A phenylalanine stands out on a helix of the target, an HTH marR-type domain-containing protein from unclassified Chloroflexota, offering its ring to several parts of a 78-residue minibinder. Every structure and every effect on binding described here comes from computation rather than experiment.

Target sequence: METEKERLIREIHQLGKEISHSMERYACGAWIDLDLTIGQLKSLMLIDFEGGICVKDLASALKMAPSNATNLVDSLVKAGLVSREENPGDRRMMLLKTTPQGKNLTTNLRESAMRQMSELLTQFSLDGLRALADGLNTFLKLVKAQEIRSDKIPPSQSQTIKLTAPQEEKQQ

Starting binder: RRRRLSGRDGVALRVARFMALRGGAISEEEAEEEEEEYDDEEDAHLSPLTRFIKRYAPRLSDHQTVPILIWASAFASQ

The two are predicted to dock like this:
Amino acid sequence: METEKERLIREIHQLGKEISHSMERYACGAWIDLDLTIGQLKSLMLIDFEGGICVKDLASALKMAPSNATNLVDSLVKAGLVSREENPGDRRMMLLKTTPQGKNLTTNLRESAMRQMSELLTQFSLDGLRALADGLNTFLKLVKAQEIRSDKIPPSQSQTIKLTAPQEEKQQ
Amino acid sequence: RRRRLSGRDGVALRVARFMALRGGAISEEEAEEEEEEYDDEEDAHLSPLTRFIKRYAPRLSDHQTVPILIWASAFASQ
């Protein structure tokens, strides 16, 4: 029979799975009404996060054929969401950047996702929020302590931390 | 030994690893890899998040990648 600590660790891993699935589903709702293909949205989000990226790197990162990346970029430029700008250090490479309209769109997506999370949190009781905050603060304190020790320990140290949880990923 | 990622890039990468691991696209061992194992001289100019997406793109569907980008960038912006 496992200890209570071992059971709780397994539950926390399972909750992580459920949270990840929920994050995917909520994000889907955030873009369902946009007039963009998922490839266009993927490209727009990556261009925005990088703050500037050339078509070659965009295609490579997203495993797109170069012609597909060019077509998606052309459609985003035509839609007014992305612009091509000259790379100051490389006259042959154009950087893709979000326009103000494109930035507004990506910002609205991020804010919509965060708003959904905040609305969920407002449904917690005060005691529930305190318990969640306490747990997260405790976890963060332990992570920061581990980072300090890891920075001082030679890279050759093997980690044999026992994870007693079974493989809990979905059946493939 | 390099310092661990911090700030915006560190938050973004951690969110992406969490979602990819729990969505089944990467293993627990892969989720625990140090940041320096992702470094490629070819890709040094790209953010850690973009390098992560590139590394695991063959295993990420579009319906996983877009949420990862939204949530990783959202948390990194806070």
């Amino acid at each position: 029979m496992e200890t209570e600590k071992e059971r709780l660790i397994r539950e926390i891993h399972q909750l992580g799975k459920e949270i990840s699935h929920s994050m995917e589903r909520y994000a889907c709702g955030a873009w369902i009404d946009l007039d963009l293909t998922i490839g266009q949205l993927k490209s727009l989000m990556l261009i925005d996060f990088e703050g500037g990226i050339c078509v070659k790197d965009l295609a490579s990162a997203l495993k797109m054929a170069p012609s597909n990346a060019t077509n998606l970029v052309d459609s985003l430029v035509k839609a007014g969401l992305v612009s091509r700008e000259e790379n100051p250090g490389d006259r042959r490479m154009m950087l893709l950047k979000t326009t103000p309209q494109g930035k507004n769109l990506t910002t609205n997506l991020r804010e919509s996702a965060m708003r959904q999370m905040s609305e969920l949190l407002t449904q917690f009781s005060l005691d529930g929020l305190r318990a969640l905050a306490d747990g997260l603060n405790t976890f963060l304190k332990l992570v920061k302590a581990q980072e300090i020790r890891s920075d001082k320990i030679p890279p050759s140290q093997s980690q044999t931390i026992k994870l007693t949880a079974p493989q809990e990923e979905k059946q493939q | 030994r390099r310092r661990r990622l911090s700030g915006r890039d560190g938050v973004a990468l951690r969110v992406a690893r969490f979602m990819a691991l729990r969505g089944g696209a990467i293993s627990e061992e892969e989720a625990e890899e140090e940041e320096e194992e992702y470094d490629d001289e070819e890709d040094a100019h790209l953010s850690p998040l973009t390098r992560f997406i590139k590394r695991y793109a063959p295993r990420l569907s579009d319906h996983q990648t877009v949420p990862i980008l939204i949530w990783a960038s959202a948390f990194a912006s806070q």

The binder surrounds this ring, Phe49, with Ala12, Ser47, Leu49 and Ser73, while its fourth helix runs across a largely nonpolar surface. Each mutant is made from and compared with the template, the best design so far, which is replaced only when a mutant surpasses it.

The I70P/A74E mutant is predicted to bind far less tightly than the template. In helix 4, Ile70 originally rests on target Trp31 and Met45, and Ala74 on target Arg110 and Met114. The mutant cannot be placed reliably. Proline may break the helix and glutamate may crowd a close fit, but their effects are inseparable here.

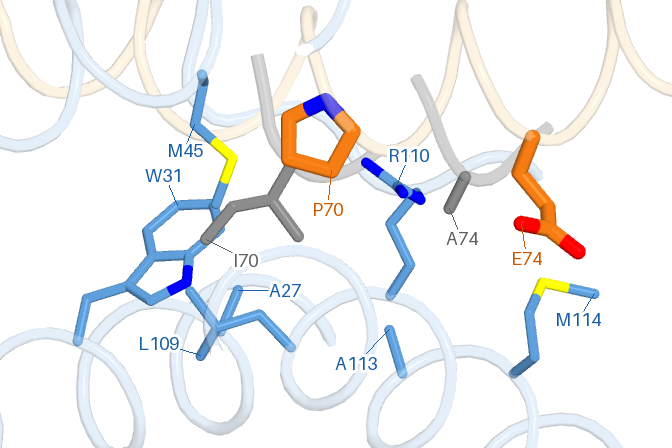
I70P and A74E near target Trp31, Met45, Arg110 and Met114, with old side chains gray, new ones orange and target residues blue. These views use one predicted model apiece and draw its polar contacts as dashes; a bond that most other predictions lack is treated as absent in the text.

Modelled binding after L69Y and F75M remains comparable. Binder residue 69 keeps target Met45 and trades Lys42 for Leu46 and Phe49, while residue 75 keeps target Met114 but loses Met117. Both helix 4 side chains remain largely hydrophobic, and gains may offset losses.

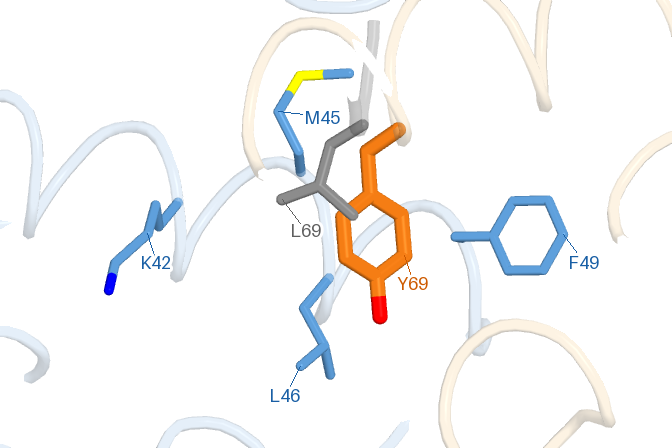
L69Y beside target Lys42, Met45, Leu46 and Phe49.

The binder is altered by H45W and I70T, and its predicted grip loosens greatly. Loop residue 45 still hydrogen-bonds to target Asp57, but Thr70 leaves target Trp31 and Met45 for Ala27 and Arg110. A smaller, polar side chain in this greasy patch is the likelier cause, though it is not tested alone.

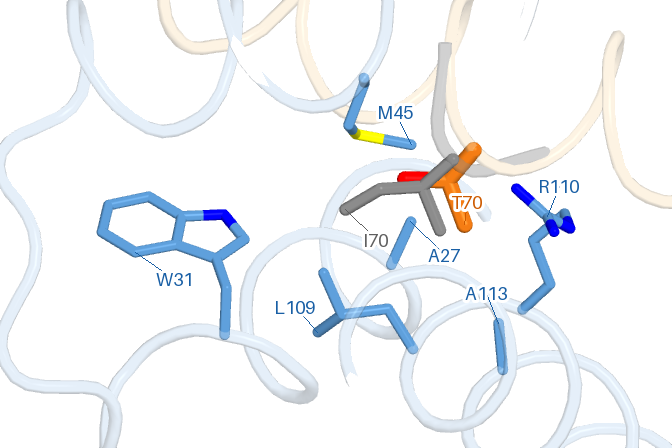
I70T among target Ala27, Trp31, Met45 and Arg110.

Against the target, the R22A/G23S mutant is predicted to perform better, and it becomes the template. In helix 1, Arg22 hydrogen-bonds to target His13 and lies along Gly16, Lys17 and Ser20; alanine only grazes those last three. Ser23, like the glycine, skims target Ser20 and Glu24. The binder repositions, perhaps freed of arginine's bulk or stiffened by losing glycine, but the contacts do not explain the gain.

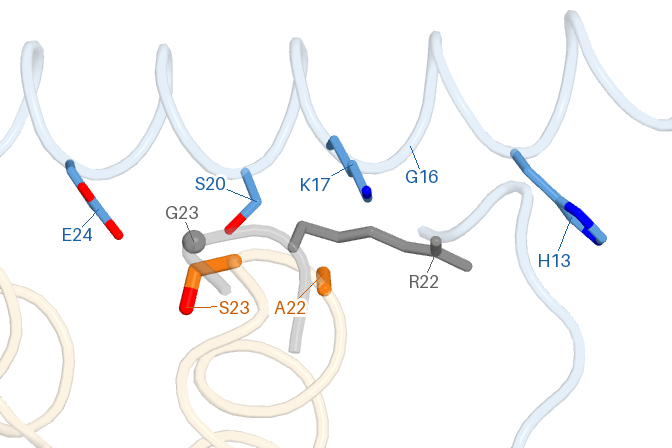
R22A and G23S facing target His13, Gly16, Lys17, Ser20 and Glu24.

In the model, E42Q with S73K appears to compromise binding. Binder loop residue 42 has no lasting contact in either form. In helix 4, Lys73 keeps serine's contact with target Phe49 and adds a salt bridge to Asp48, yet lies against target Arg110 and near Lys103. Repulsion, along with loss of binder Arg8's hydrogen bond to the Phe49 backbone, may outweigh the bridge.

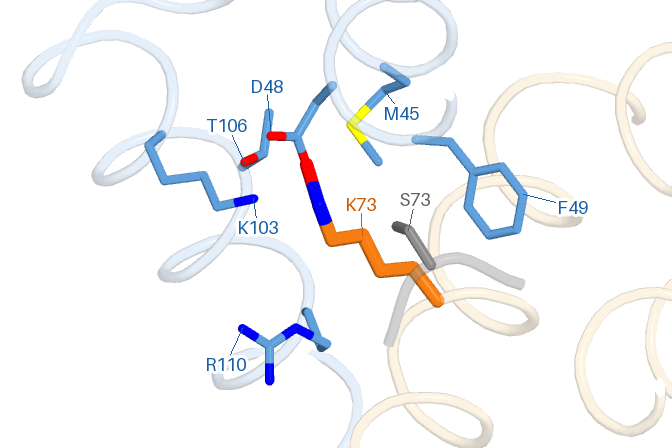
S73K amid target Asp48, Phe49, Lys103 and Arg110.

Taken on its own, H63R is predicted to be binding-neutral. His63, early in helix 4, leans on target Ile38, whereas arginine merely brushes Ile38 and Glu24. The histidine's contact probably contributes little.

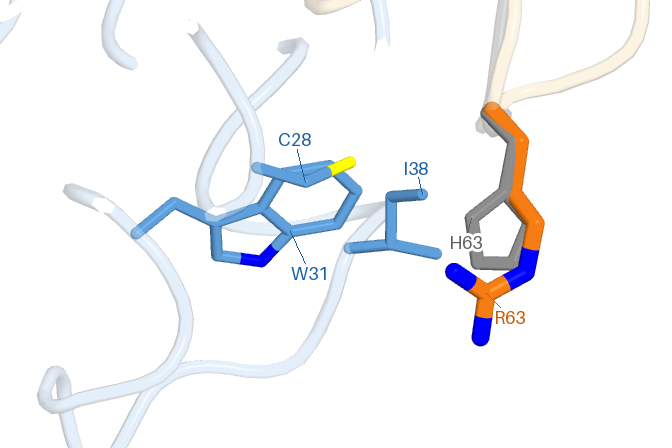
H63R near target Cys28, Trp31 and Ile38.

The D9A mutant is expected to form a looser complex than the template. Asp9, in helix 1, scarcely reaches target Phe49, and alanine makes no stable contact. Its neighbour Arg8, however, loses both its packing and its hydrogen bond with Phe49, suggesting that the aspartate helps position the arginine.

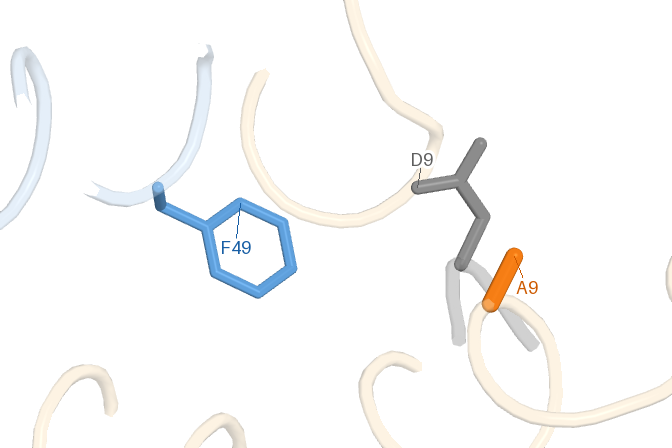
D9A beside target Phe49.

Computed binding after F18Q and W71S deteriorates sharply. Binder residue 18, in helix 1, makes no persistent contact before or after. Trp71, in helix 4, nestles among target Met23, Ala113, Met114 and Met117, none of which serine holds. Emptying this hydrophobic pocket probably accounts for much of the loss.

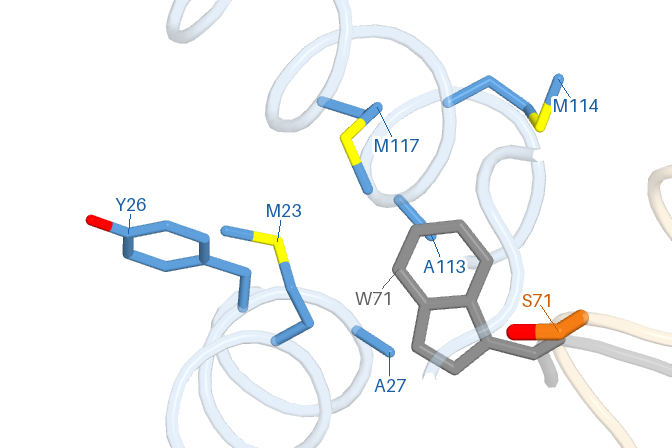
W71S among target Met23, Ala113, Met114 and Met117.

R4S and S47L alter the binder but leave its predicted grip much as it was. Both lie in loops, and residue 4 engages the target in neither form. Leu47 gives up serine's side-chain hydrogen bond to target Glu50, but keeps the backbone bond and touches both Phe49 and Glu50, so the hydroxyl seems dispensable.

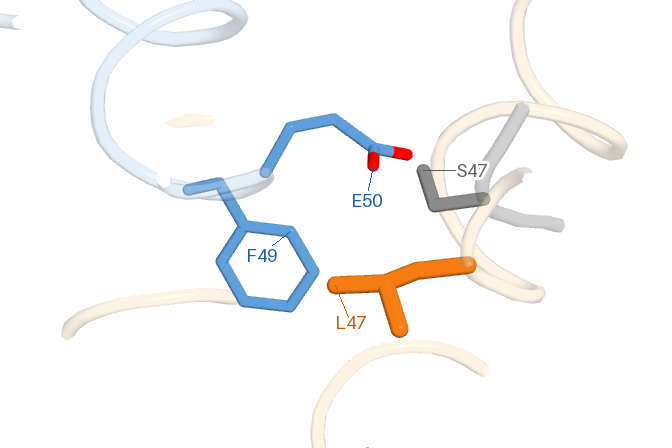
S47L against target Phe49 and Glu50.

The I70L/W71F mutant performs worse than the template in the prediction. Binder residue 70 keeps target Ala27 and Met45 but exchanges Trp31 for Leu109, Arg110 and Ala113. Binder Phe71 meets the same pocket residues as tryptophan, perhaps filling the space less fully. Either change could be responsible, so shape seems to matter beyond hydrophobicity.

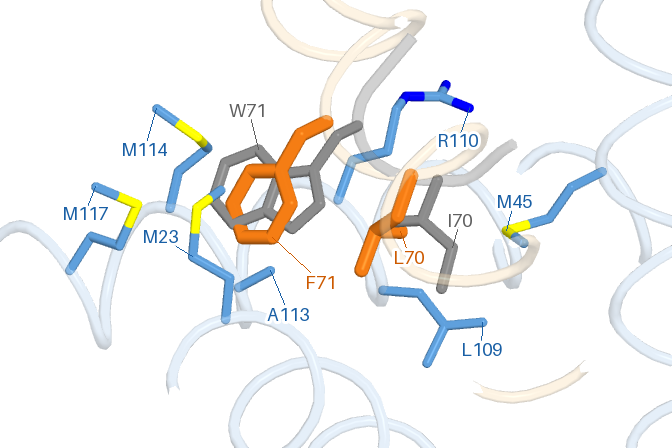
I70L and W71F near target Met23, Met45, Ala113 and Met117.

By computation, P67S appears to boost binding, and it joins R22A and G23S in the template. Binder Pro67 touches target Glu24, Ala27 and Trp31; serine retains only Glu24, and binder Val66 and Ile70 also leave Trp31. With these contacts lost, the gain may instead come from helix 4 relaxing into a better position without proline's rigid ring.

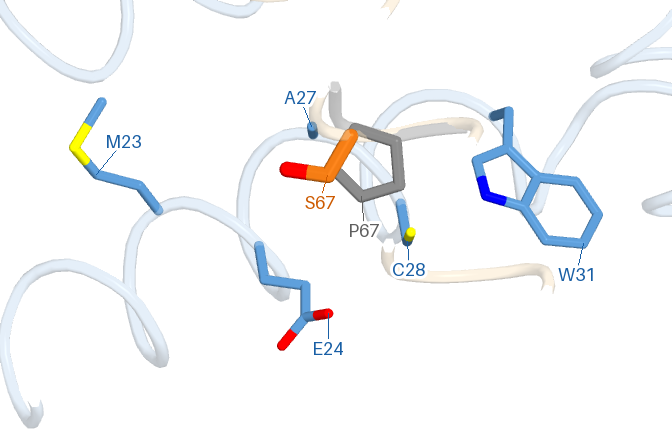
P67S beside target Glu24, Ala27 and Trp31.

Taken together, E29N and L69H are predicted to disfavor binding. Binder residue 29, in helix 2, has no regular partner either way, and His69 touches target Met45 and Leu46 just as leucine does. A polar imidazole plausibly suits these nonpolar neighbours less than leucine or tyrosine's larger ring.

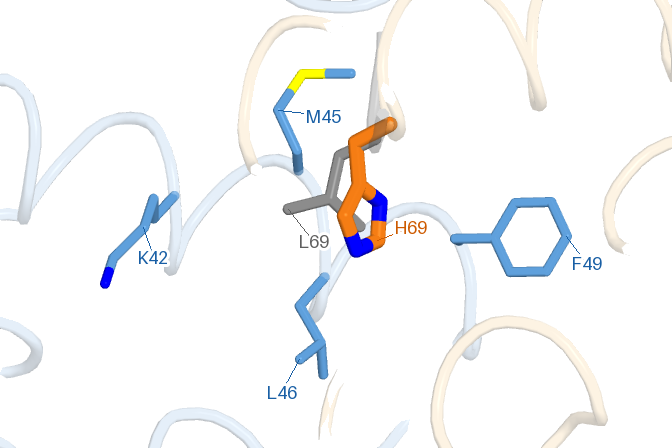
L69H against target Met45 and Leu46.

The modelled complex with the L49M/K54N mutant is less tight than the template's. In helix 3, residue 49 still meets target Phe49. Binder Asn54 hydrogen-bonds to the backbone of target Ser60 and keeps Ala61, but lacks lysine's packing against Ser60. The preceding binder loop also slips, Leu46 losing target Ile53 and Ser47 losing Phe49 and its backbone bond to Glu50, which may explain the decline.

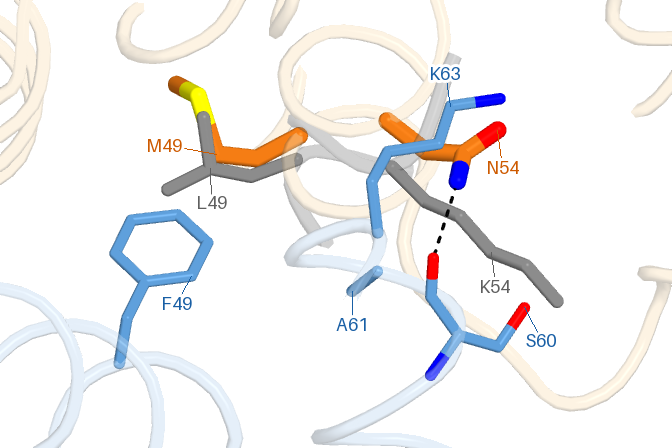
K54N and L49M near target Phe49, Ser60 and Ala61.

Predicted binding after A57E and H63R stays comparable. In helix 3, Glu57 keeps alanine's contact with target Lys63, adding Leu62 and a salt bridge to Lys42. Binder residue 63 goes from resting on target Cys28 to grazing it and Ile38. The bridge may only repay the cost of stripping water from its charges.

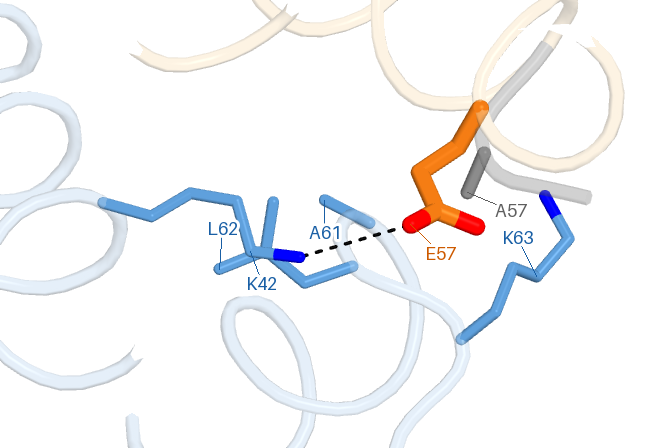
A57E beside target Lys42, Leu62 and Lys63.

The binder is altered by E28P, and its computed grip is essentially unchanged. Neither side chain at this helix 2 position holds on to the target, which may be why even proline is tolerated.

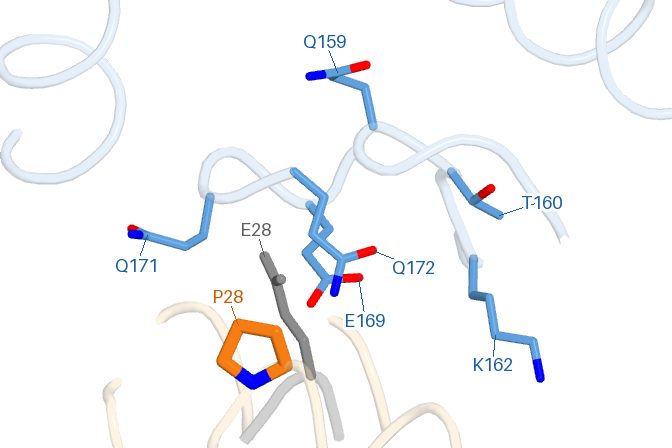
E28P with target Lys162, Glu169 and Gln171.

Against the target, H63R alone, now on the template carrying Ser67, is predicted to perform on par with it. Histidine's contact with target Cys28 gives way to glancing contacts with Glu24, Arg25, Cys28 and Ile38, again suggesting a permissive position.

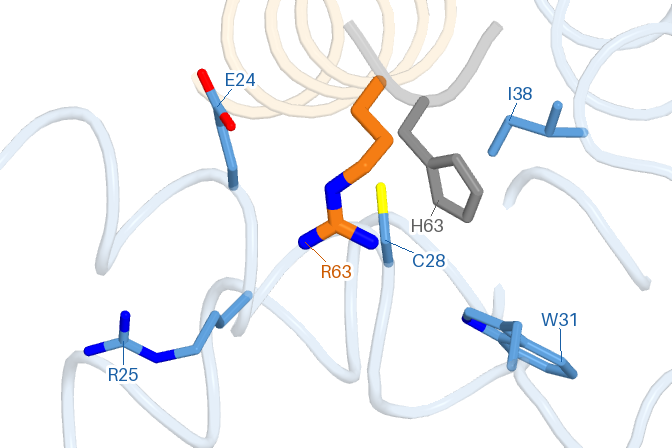
H63R near target Glu24, Arg25, Cys28 and Ile38.

The best design overall carries R22A, G23S and P67S. It is predicted to bind far better than the starting binder, through a confidently modelled interface.

Final binder: RRRRLSGRDGVALRVARFMALASGAISEEEAEEEEEEYDDEEDAHLSPLTRFIKRYAPRLSDHQTVSILIWASAFASQ

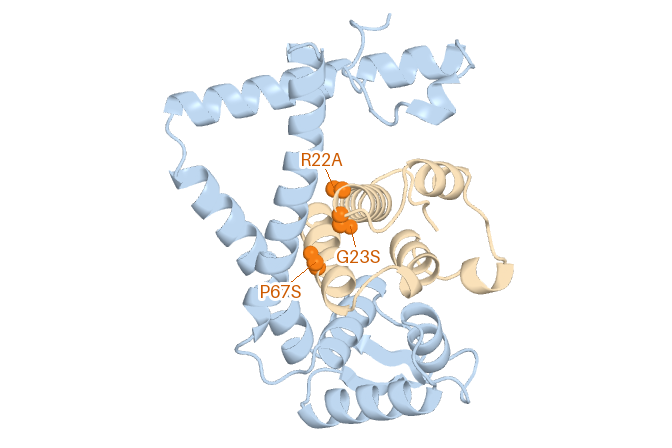
The final complex, with the target pale blue, the binder pale orange and the side chains from R22A, G23S and P67S as orange spheres.

The predictions favor a binder that lays a hydrophobic helix across the target's methionine-rich surface: Trp71 in the pocket of Met23, Met114 and Met117, Ile70 against Ala27 and Met45, and leucine or tyrosine at 69. These preferences are inferred from paired changes, whereas single changes support serine over proline at binder position 67 and aspartate at 9, which seems to steady Arg8 on target Phe49. Polar anchors join binder His45 to target Asp57, Ser47 and Thr50 to Glu50, Lys54 to Ser60, and Asp62 to Lys42. In helix 1, Ala22 and Ser23 are favored as a pair. What the binder apparently should avoid is proline in helix 4, small or polar replacements at 69 to 71, and a positive charge at 73, close to the target's own.